# Design review: an antibody Fv against a Sphingomonadales CSD protein

## The starting interface

The starting design is an antibody Fv modelled against a CSD domain-containing protein from Sphingomonadales, lying across the target's strands and neighbouring loops. All structures and binding outcomes here are computer predictions, not measurements.

Target: MSHFGKIKWYNSGKGSGTILPEEGGDALPFRKSDLQQEGQEPKSDQRYSYETSEVDGGKKRAVNLRQQGESQTVEEQARAQQG

Starting design: VH: QVQLVQSGAEVKKPGASVKVSCKASGYTFTDDLIHWVRQAPGQGLEWMGYINPKDGKTKYAQNFQDRVTMTRDTSISTAYMELSRLRSDDTAVYYCAREDDERALTSPDYWGQGTTVTVSS VL: DIVMSQSPSSLSASVGDRVTITCKSSQSLSLKYDIEFVLAWYQQKPGKSPKLLIYWASYRYSGVPDRFSGSGSGTDFTLTISSLQPEDFATYYCQQDYDVSTFGQGTKLEIK

Modelled complex:
Amino acid sequence: MSHFGKIKWYNSGKGSGTILPEEGGDALPFRKSDLQQEGQEPKSDQRYSYETSEVDGGKKRAVNLRQQGESQTVEEQARAQQG
Amino acid sequence: QVQLVQSGAEVKKPGASVKVSCKASGYTFTDDLIHWVRQAPGQGLEWMGYINPKDGKTKYAQNFQDRVTMTRDTSISTAYMELSRLRSDDTAVYYCAREDDERALTSPDYWGQGTTVTVSS
Amino acid sequence: DIVMSQSPSSLSASVGDRVTITCKSSQSLSLKYDIEFVLAWYQQKPGKSPKLLIYWASYRYSGVPDRFSGSGSGTDFTLTISSLQPEDFATYYCQQDYDVSTFGQGTKLEIK
């Protein structure tokens, strides 16, 4: 299930960061390998879609991160509902 | 299985340089960071820096910035740490350690056996 | 840089005791970077390389006995050994690894 959040911080040297869920709650960690677009460098406050995955015993992380465009287009919404 | 094998002990004089090697096996060398950490006799762990083997980018601790160079040779899955202008207080065991990118691990999990470097007159 | 302050510096305890080691991070930077997700605990025995015990402040690494547990968030972090065993004689370090990594100064655990 897809969620939306904003990047809190990302360290491009380490390939690690956290994302704040729009729905509230604690920041979720992610790594460079969780980014859908190769070469993308997340920046603070950029909006991403993501999925949650559980790590060993139930702690959550963000996976399959995809940057949202400058606008939430009807096309993006339609693609998410089709998939 | 993951293994980091370091070069052997070194004895150096003040003012010289030392280059320690760290050969990785059991994983894809370019996927994971390599950290260098030293430990002087009877002292705690002191982080020196990391290298990303994929692109060669480094981050160094401030107090080593002007004396340390970290490199790698991806063709032989080997990382290197060179420390120049050695002083007697650089006598330590030098470790390499792998930071696995997968599973959101952000901490070194496999460590080399250590390389003793002795700097004496 | 995020400073990690570890306490106590040394600790003597008996087999079977519950022991607690604490690690505090410098305040404003650690809250900004959610350092619990880069916070680890290591065990080091004399003459040996460090071994990862805990990552993400509270997750046991593969093969680590369940008597070891980590807790904490924000700036205050704790390693607990619930029932001390003879093989737990070692020095313990916390580490944050956001970017410029730092270790606590270590806690030497001696078993009476």

Numbering is sequential along each chain. Heavy-chain Glu99 forms salt bridges with target Lys14 and Arg31, supported by light-chain Asp97 at the lysine and heavy-chain Asp101 at the arginine. Light-chain CDR-L1 covers target Lys8, Trp9 and Thr18, while CDR-L2 rests against target Pro29, Val55 and Lys59. Each mutant is built on, and compared with, the best design so far.

## Around target Lys14, Arg31 and Trp9

Heavy-chain Y50T+A104W with light-chain L31D+K32F is predicted to be strongly deleterious. Heavy-chain Tyr50 originally lies against target Gly13 and Lys14, and heavy-chain Ala104 grazes target Arg31 and Arg61. The mutant cannot be placed reliably, so lost ring packing and crowding by tryptophan are only possible causes.

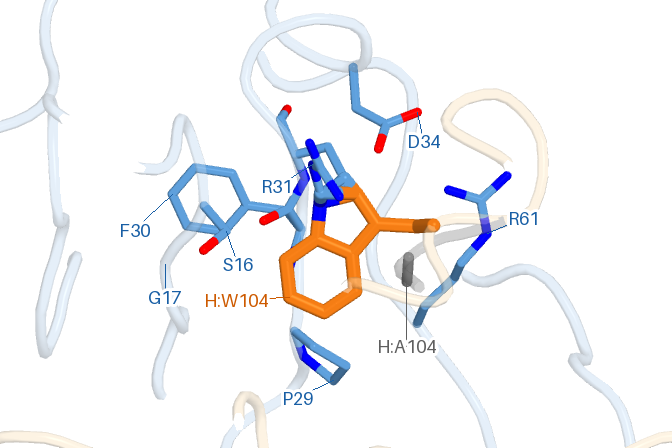
Heavy-chain A104W is shown with the old side chain gray, the new one orange and target residues, including Pro29, Arg31 and Arg61, blue. The close-ups each come from a single predicted structure, whose polar contacts are dashed; the text follows the consensus of the predictions, so the two can differ.

Heavy-chain T106Y with light-chain Y33I+W56D+Y98Q is predicted to bind far worse. The light chain gives up Tyr33 and Tyr98, which lie against target Trp9, and Trp56, which covers target Pro29 and Val55. No dependable pose emerges, though losing so much aromatic surface could explain the result.

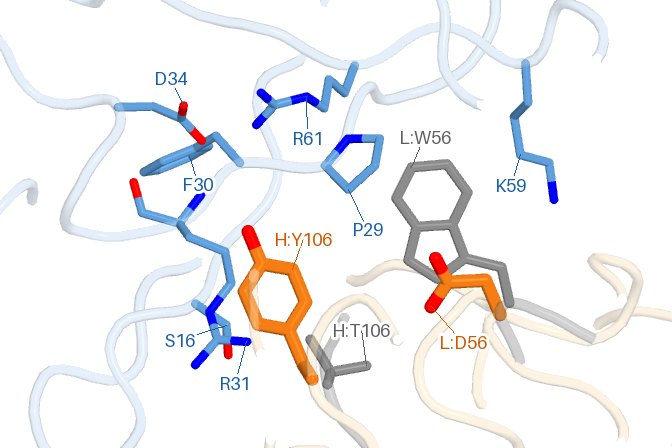
Heavy-chain T106Y and light-chain W56D are laid onto the earlier pose near target Pro29, Arg31 and Lys59.

Heavy-chain D101Y with light-chain Y59R is predicted to be deleterious. The new tyrosine still leans on target Arg31, but loses aspartate's salt bridge to it and the hydrogen bond to target Ser33. Light-chain Arg59 loses contact with target Lys59, and the pose shifts.

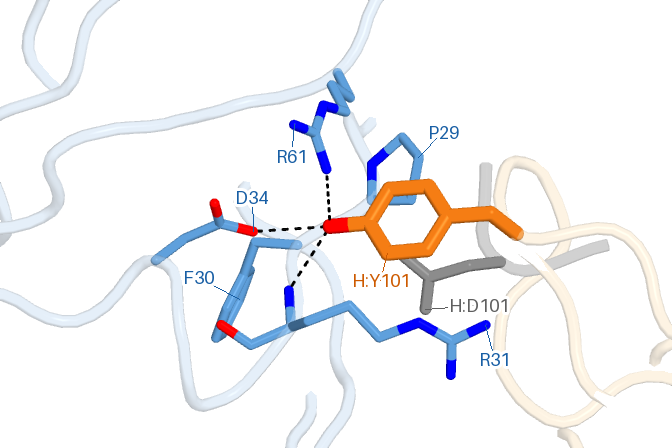
Heavy-chain D101Y appears near target Arg31 and Arg61, with the old binder laid onto the new pose.

Worse binding is also predicted for heavy-chain D101Y+L105Y with light-chain Y59Q+D97Q. Replacing the aspartates removes their salt bridges to target Arg31 and Lys14. In the shifted pose, heavy-chain Tyr105 trades a backbone hydrogen bond to target Arg31 for a hydrogen bond to target Asp56, apparently too little compensation.

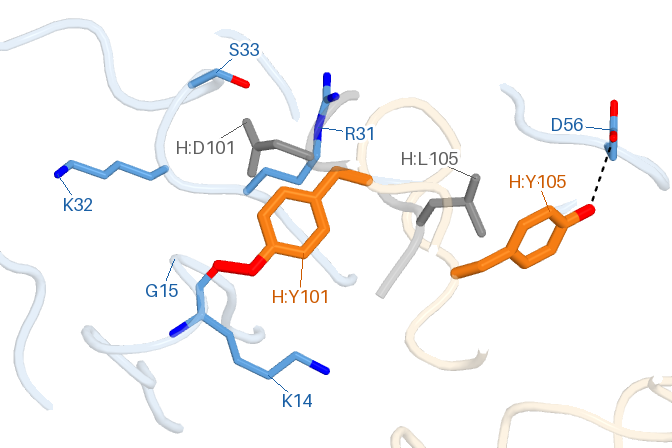
Heavy-chain D101Y+L105Y is shown with target Lys14, Arg31, Ser33 and Asp56.

Heavy-chain L33F with light-chain Y33D is predicted to be beneficial. Phenylalanine packs against target Lys14 as leucine did, while light-chain Asp33 gives up tyrosine's contacts with target Trp9 and only brushes target Lys8. A broader surface against one lysine or negative charge near the other may help, but the contacts do not settle it. Both changes are carried forward.

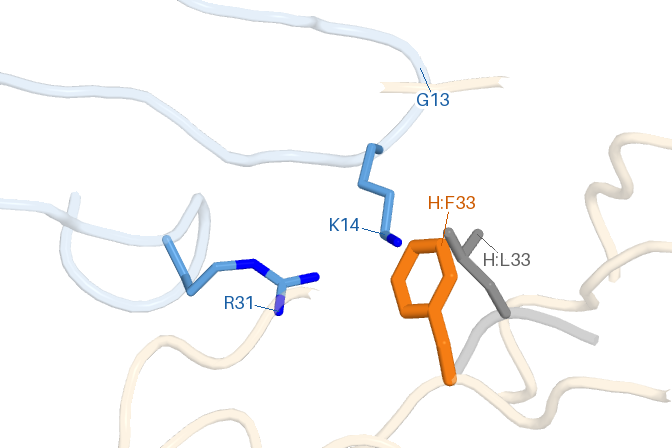
Heavy-chain L33F sits beside target Gly13, Lys14 and Arg31.

Heavy-chain F33L+N52D+R103L with light-chain L31D is predicted to bind worse. Target Asp56 loses its salt bridge with heavy-chain Arg103 and its hydrogen bond with light-chain Tyr55. Target Trp9 loses the packing of light-chain Leu31, and neither new aspartate finds a steady partner to offset these losses.

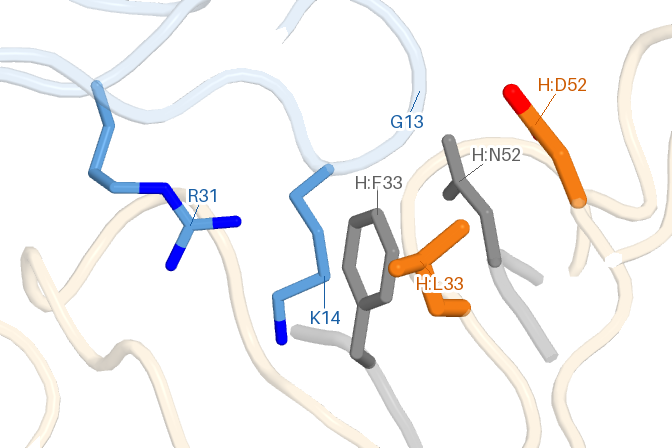
Heavy-chain F33L+N52D is drawn with target Gly13, Lys14 and Arg31.

## The light chain and the target's Asp56 loop

Light-chain Y59N+Y61L is predicted to be neutral. Asparagine keeps the packing against target Lys59 and adds a hydrogen bond to the backbone of target Asp56, suggesting that a ring is unnecessary here. Light-chain position 61 stays peripheral. The pair is not kept.

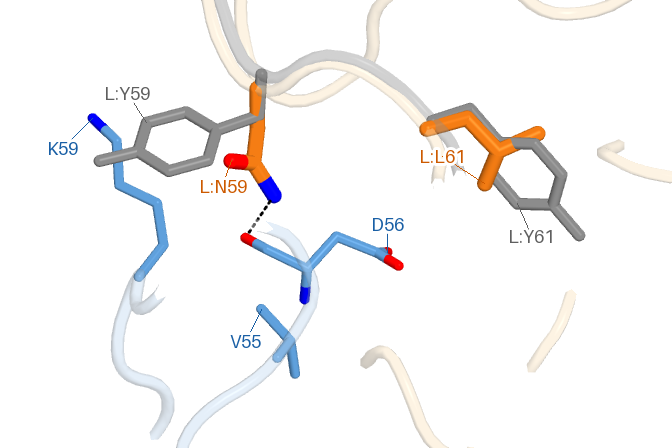
Light-chain Y59N+Y61L faces target Val55, Asp56 and Lys59.

For heavy-chain E102D with light-chain Y55D+Y59N, the prediction is strongly deleterious. Heavy-chain Asp102 retains the backbone hydrogen bond to target Arg61, and the asparagine behaves as in the previous mutant. Suspicion therefore falls on light-chain Y55D, which removes a framework tyrosine's packing and hydrogen bond to target Asp56 and brings like charge nearby.

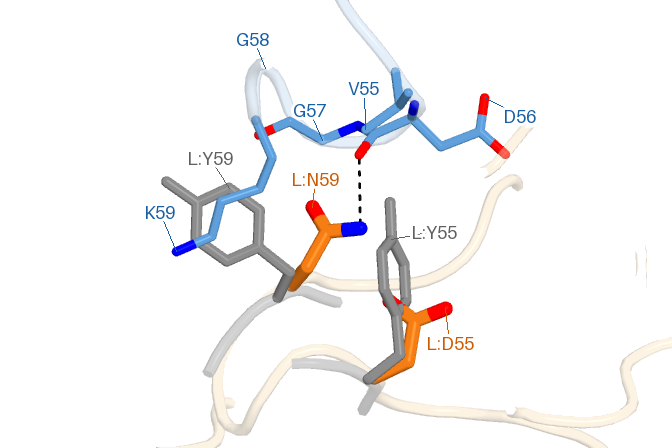
Light-chain Y55D+Y59N is shown along target Val55 to Lys59.

Light-chain D34S+F37H+Y55T is predicted to bind much worse. Serine loses aspartate's salt bridge to target Lys8 and hydrogen bonds to target Trp9 and Thr18. Histidine touches target Thr18 but no longer Pro29, and threonine does not reach target Asp56. Any of these losses could contribute.

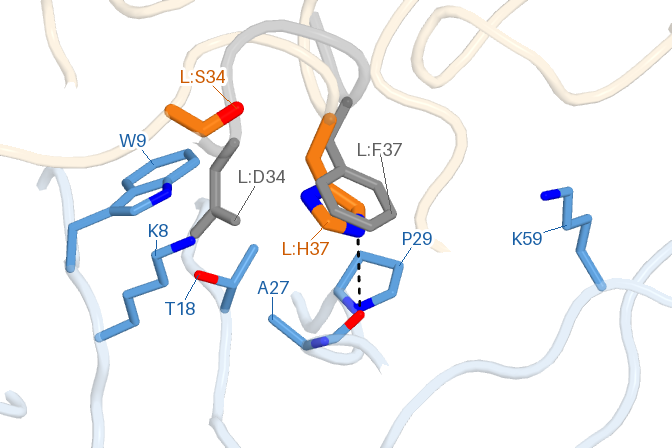
Light-chain D34S+F37H appears with target Lys8, Trp9, Thr18 and Pro29.

Heavy-chain F33Y+R103Y with light-chain S62K is predicted to be highly deleterious. The changes add a hydroxyl to the ring beside target Lys14 and remove the arginine paired with target Asp56. With the mutant's placement uncertain, the cause remains open.

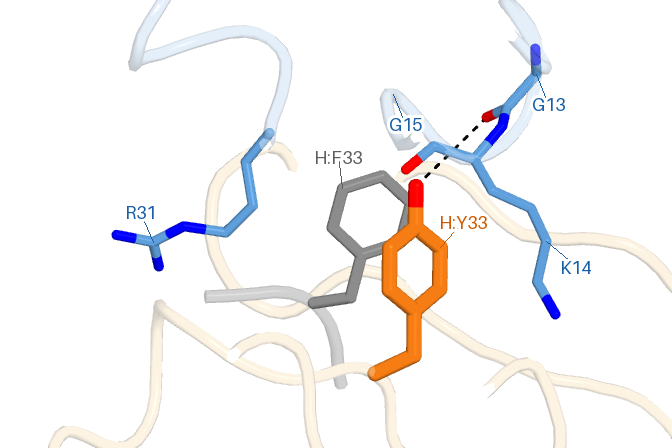
Heavy-chain F33Y is drawn near target Gly13, Lys14 and Arg31.

Heavy-chain E99D with light-chain Y59R is predicted to bind worse. The shorter acid still pairs with target Lys14 and Arg31, and the arginine gains hydrogen bonds to the backbone of target Val55 and Asp56. Light-chain Asp34 stops packing against target Lys8, but otherwise the contacts do little to explain the decline.

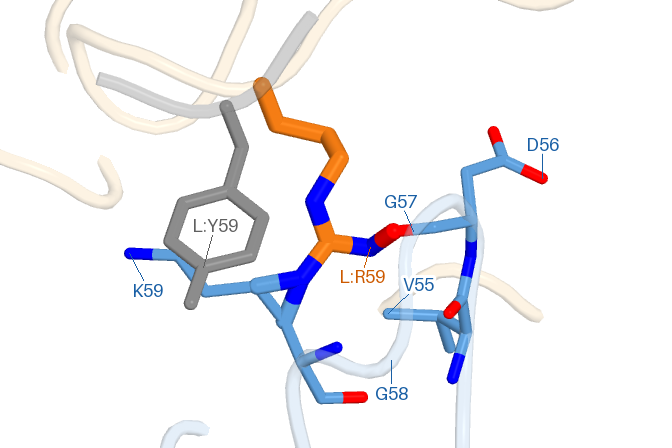
Light-chain Y59R lies beside target Val55, Asp56 and Lys59.

Far worse binding is predicted for heavy-chain Y50G with light-chain Y59K. The replaced tyrosines rest on target Lys14 and Lys59, respectively, and no reliable pose is found without them. The earlier mutant lacking heavy-chain Tyr50 fares similarly, hinting that this ring matters, although neither isolates it.

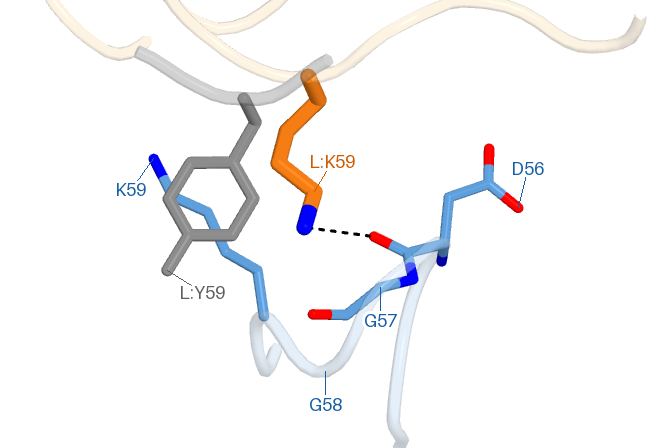
Light-chain Y59K is shown with target Asp56 to Lys59.

## CDR-H3 and the target's strand face

Heavy-chain R103L with light-chain L31D+D33F is predicted to be deleterious. Light-chain Phe33 gains packing against target Trp9 while light-chain Asp31 loses it. As in the earlier mutant with R103L and L31D, target Asp56 loses its bonds to heavy-chain Arg103 and light-chain Tyr55, so the two changes' effects remain entangled.

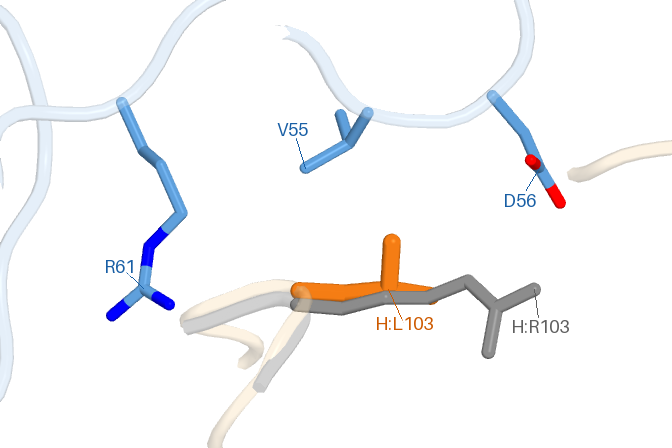
Heavy-chain R103L appears near target Val55, Asp56 and Arg61.

Heavy-chain F33S+D101Y+R103K+A104G is predicted to bind far worse. It removes the ring on target Lys14, the acid paired with target Arg31 and the methyl group against target Pro29 and Arg61. These losses may add up, but the modelled complex is too uncertain to confirm that.

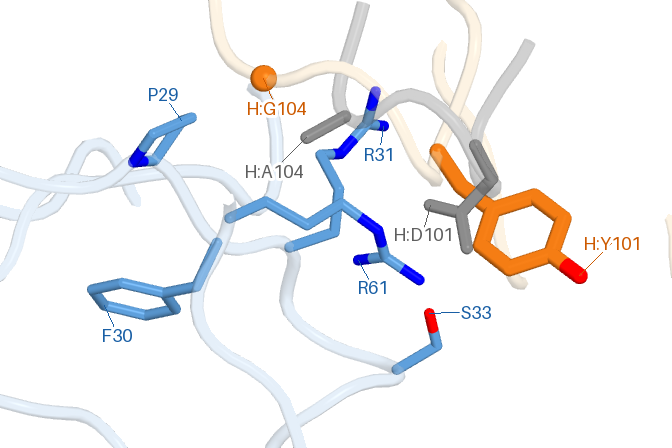
Heavy-chain D101Y+A104G is drawn with target Pro29, Arg31, Ser33 and Arg61.

Heavy-chain D101E with light-chain V38Y is predicted to be deleterious. Glutamate keeps the charge yet loses the salt bridge to target Arg31 and the hydrogen bond to target Ser33, suggesting that side-chain length matters. The tyrosine's new hydrogen bond to target Ser16 apparently does not compensate.

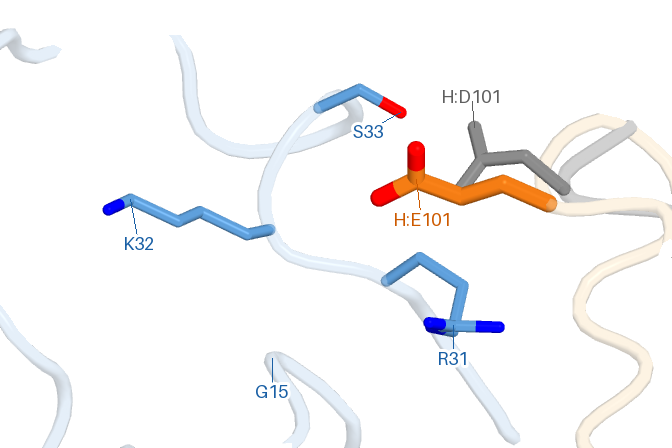
Heavy-chain D101E sits by target Arg31, Lys32 and Ser33.

Heavy-chain T106F with light-chain D33Y+Y59N is predicted to bind better. Phenylalanine keeps threonine's backbone hydrogen bond to target Lys14 and adds packing against target Trp9, Ser16, Pro29 and Arg31. Light-chain Tyr33 returns to target Trp9, light-chain Asn59 makes only glancing contact, and heavy-chain Ala104 gains packing against target Arg31.

Covering the strand face with a ring is a plausible source of the gain. The earlier mutant with tyrosine here also stripped away light-chain aromatics, so it does not rule this out. All three changes are carried forward.

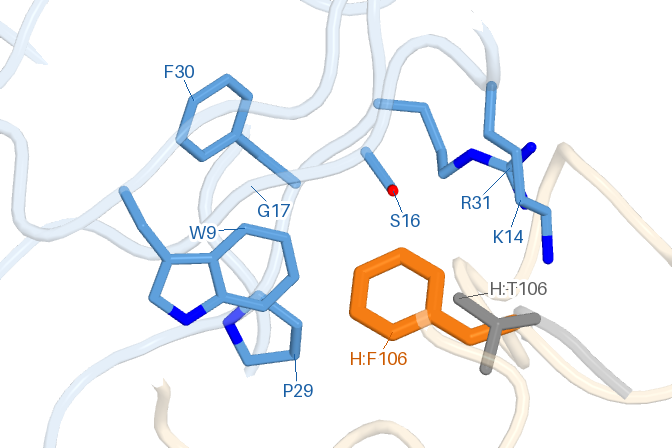
Heavy-chain T106F is shown among target Trp9, Ser16, Pro29 and Arg31.

Heavy-chain F33L with light-chain I35L+Y61L+Y98G is predicted to be beneficial. Light-chain Leu35 gains nonpolar contact with target Pro29, while light-chain Gly98 gives up tyrosine's contacts with target Trp9 and Asn11. Heavy-chain Leu33 stays on target Lys14, and light-chain Leu61 has no steady partner.

Elsewhere, heavy-chain Tyr50 gains packing against target Gly13 and a hydrogen bond to the backbone of target Lys14, and heavy-chain Lys57 bonds to target Ser12. CDR-H3 sheds some contacts, including the salt bridge from heavy-chain Arg103 to target Asp56. The Fv may be settling differently against the target's Lys14 loop, though no single change can be credited. All four are kept.

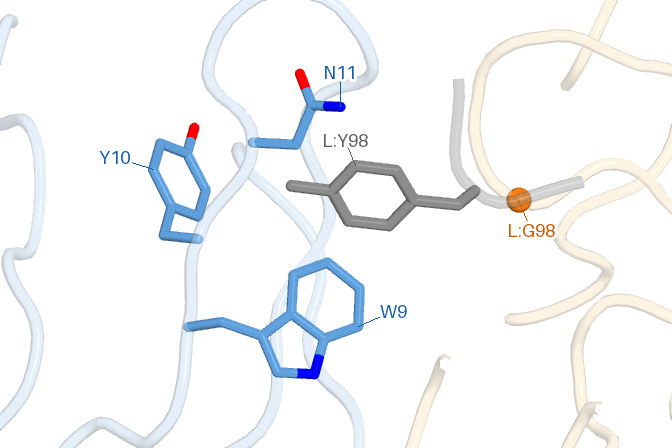
Light-chain Y98G appears beside target Trp9, Tyr10 and Asn11.

## The whole interface

This last mutant is the best overall and is predicted to bind far better than the starting design, with a confidently modelled interface. It carries heavy-chain T106F and light-chain I35L+Y59N+Y61L+Y98G. Position 33 in each chain is back to its starting residue.

Final design: VH: QVQLVQSGAEVKKPGASVKVSCKASGYTFTDDLIHWVRQAPGQGLEWMGYINPKDGKTKYAQNFQDRVTMTRDTSISTAYMELSRLRSDDTAVYYCAREDDERALFSPDYWGQGTTVTVSS VL: DIVMSQSPSSLSASVGDRVTITCKSSQSLSLKYDLEFVLAWYQQKPGKSPKLLIYWASNRLSGVPDRFSGSGSGTDFTLTISSLQPEDFATYYCQQDGDVSTFGQGTKLEIK

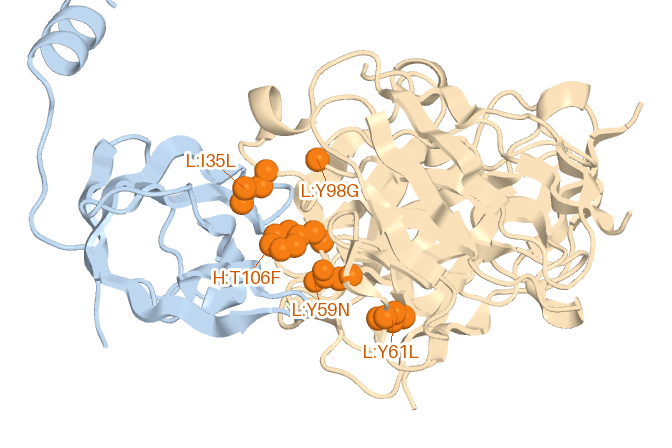
The final complex shows the target in pale blue and the binder in pale orange, with side chains that differ from the start as orange spheres.

The predictions favor acids facing the target's basic residues: heavy-chain Glu99 between target Lys14 and Arg31, heavy-chain Asp101 at target Arg31 and Ser33, light-chain Asp97 at target Lys14, and light-chain Asp34 at target Lys8. They also favor aromatic and nonpolar cover over the strand face around target Trp9 and Pro29, supplied by heavy-chain Phe106 and light-chain Tyr33, Leu35, Phe37 and Trp56.

At the edges, the favored design has heavy-chain Tyr50 against target Gly13 and Lys14, and light-chain Asn59 hydrogen-bonding to the backbone of target Asp56 and to target Lys59. Heavy-chain position 33 accepts leucine or phenylalanine, and light-chain positions 61 and 98 need no ring.

The cautions come from combined changes, so each is an inference. The predictions weigh against neutralizing or resizing the paired acids, placing a positive charge at light-chain position 59, and replacing heavy-chain Tyr50 or light-chain Tyr55 or Trp56 with small residues. They also favor keeping heavy-chain Ala104 and Arg103, even though the arginine's salt bridge is absent from the final model.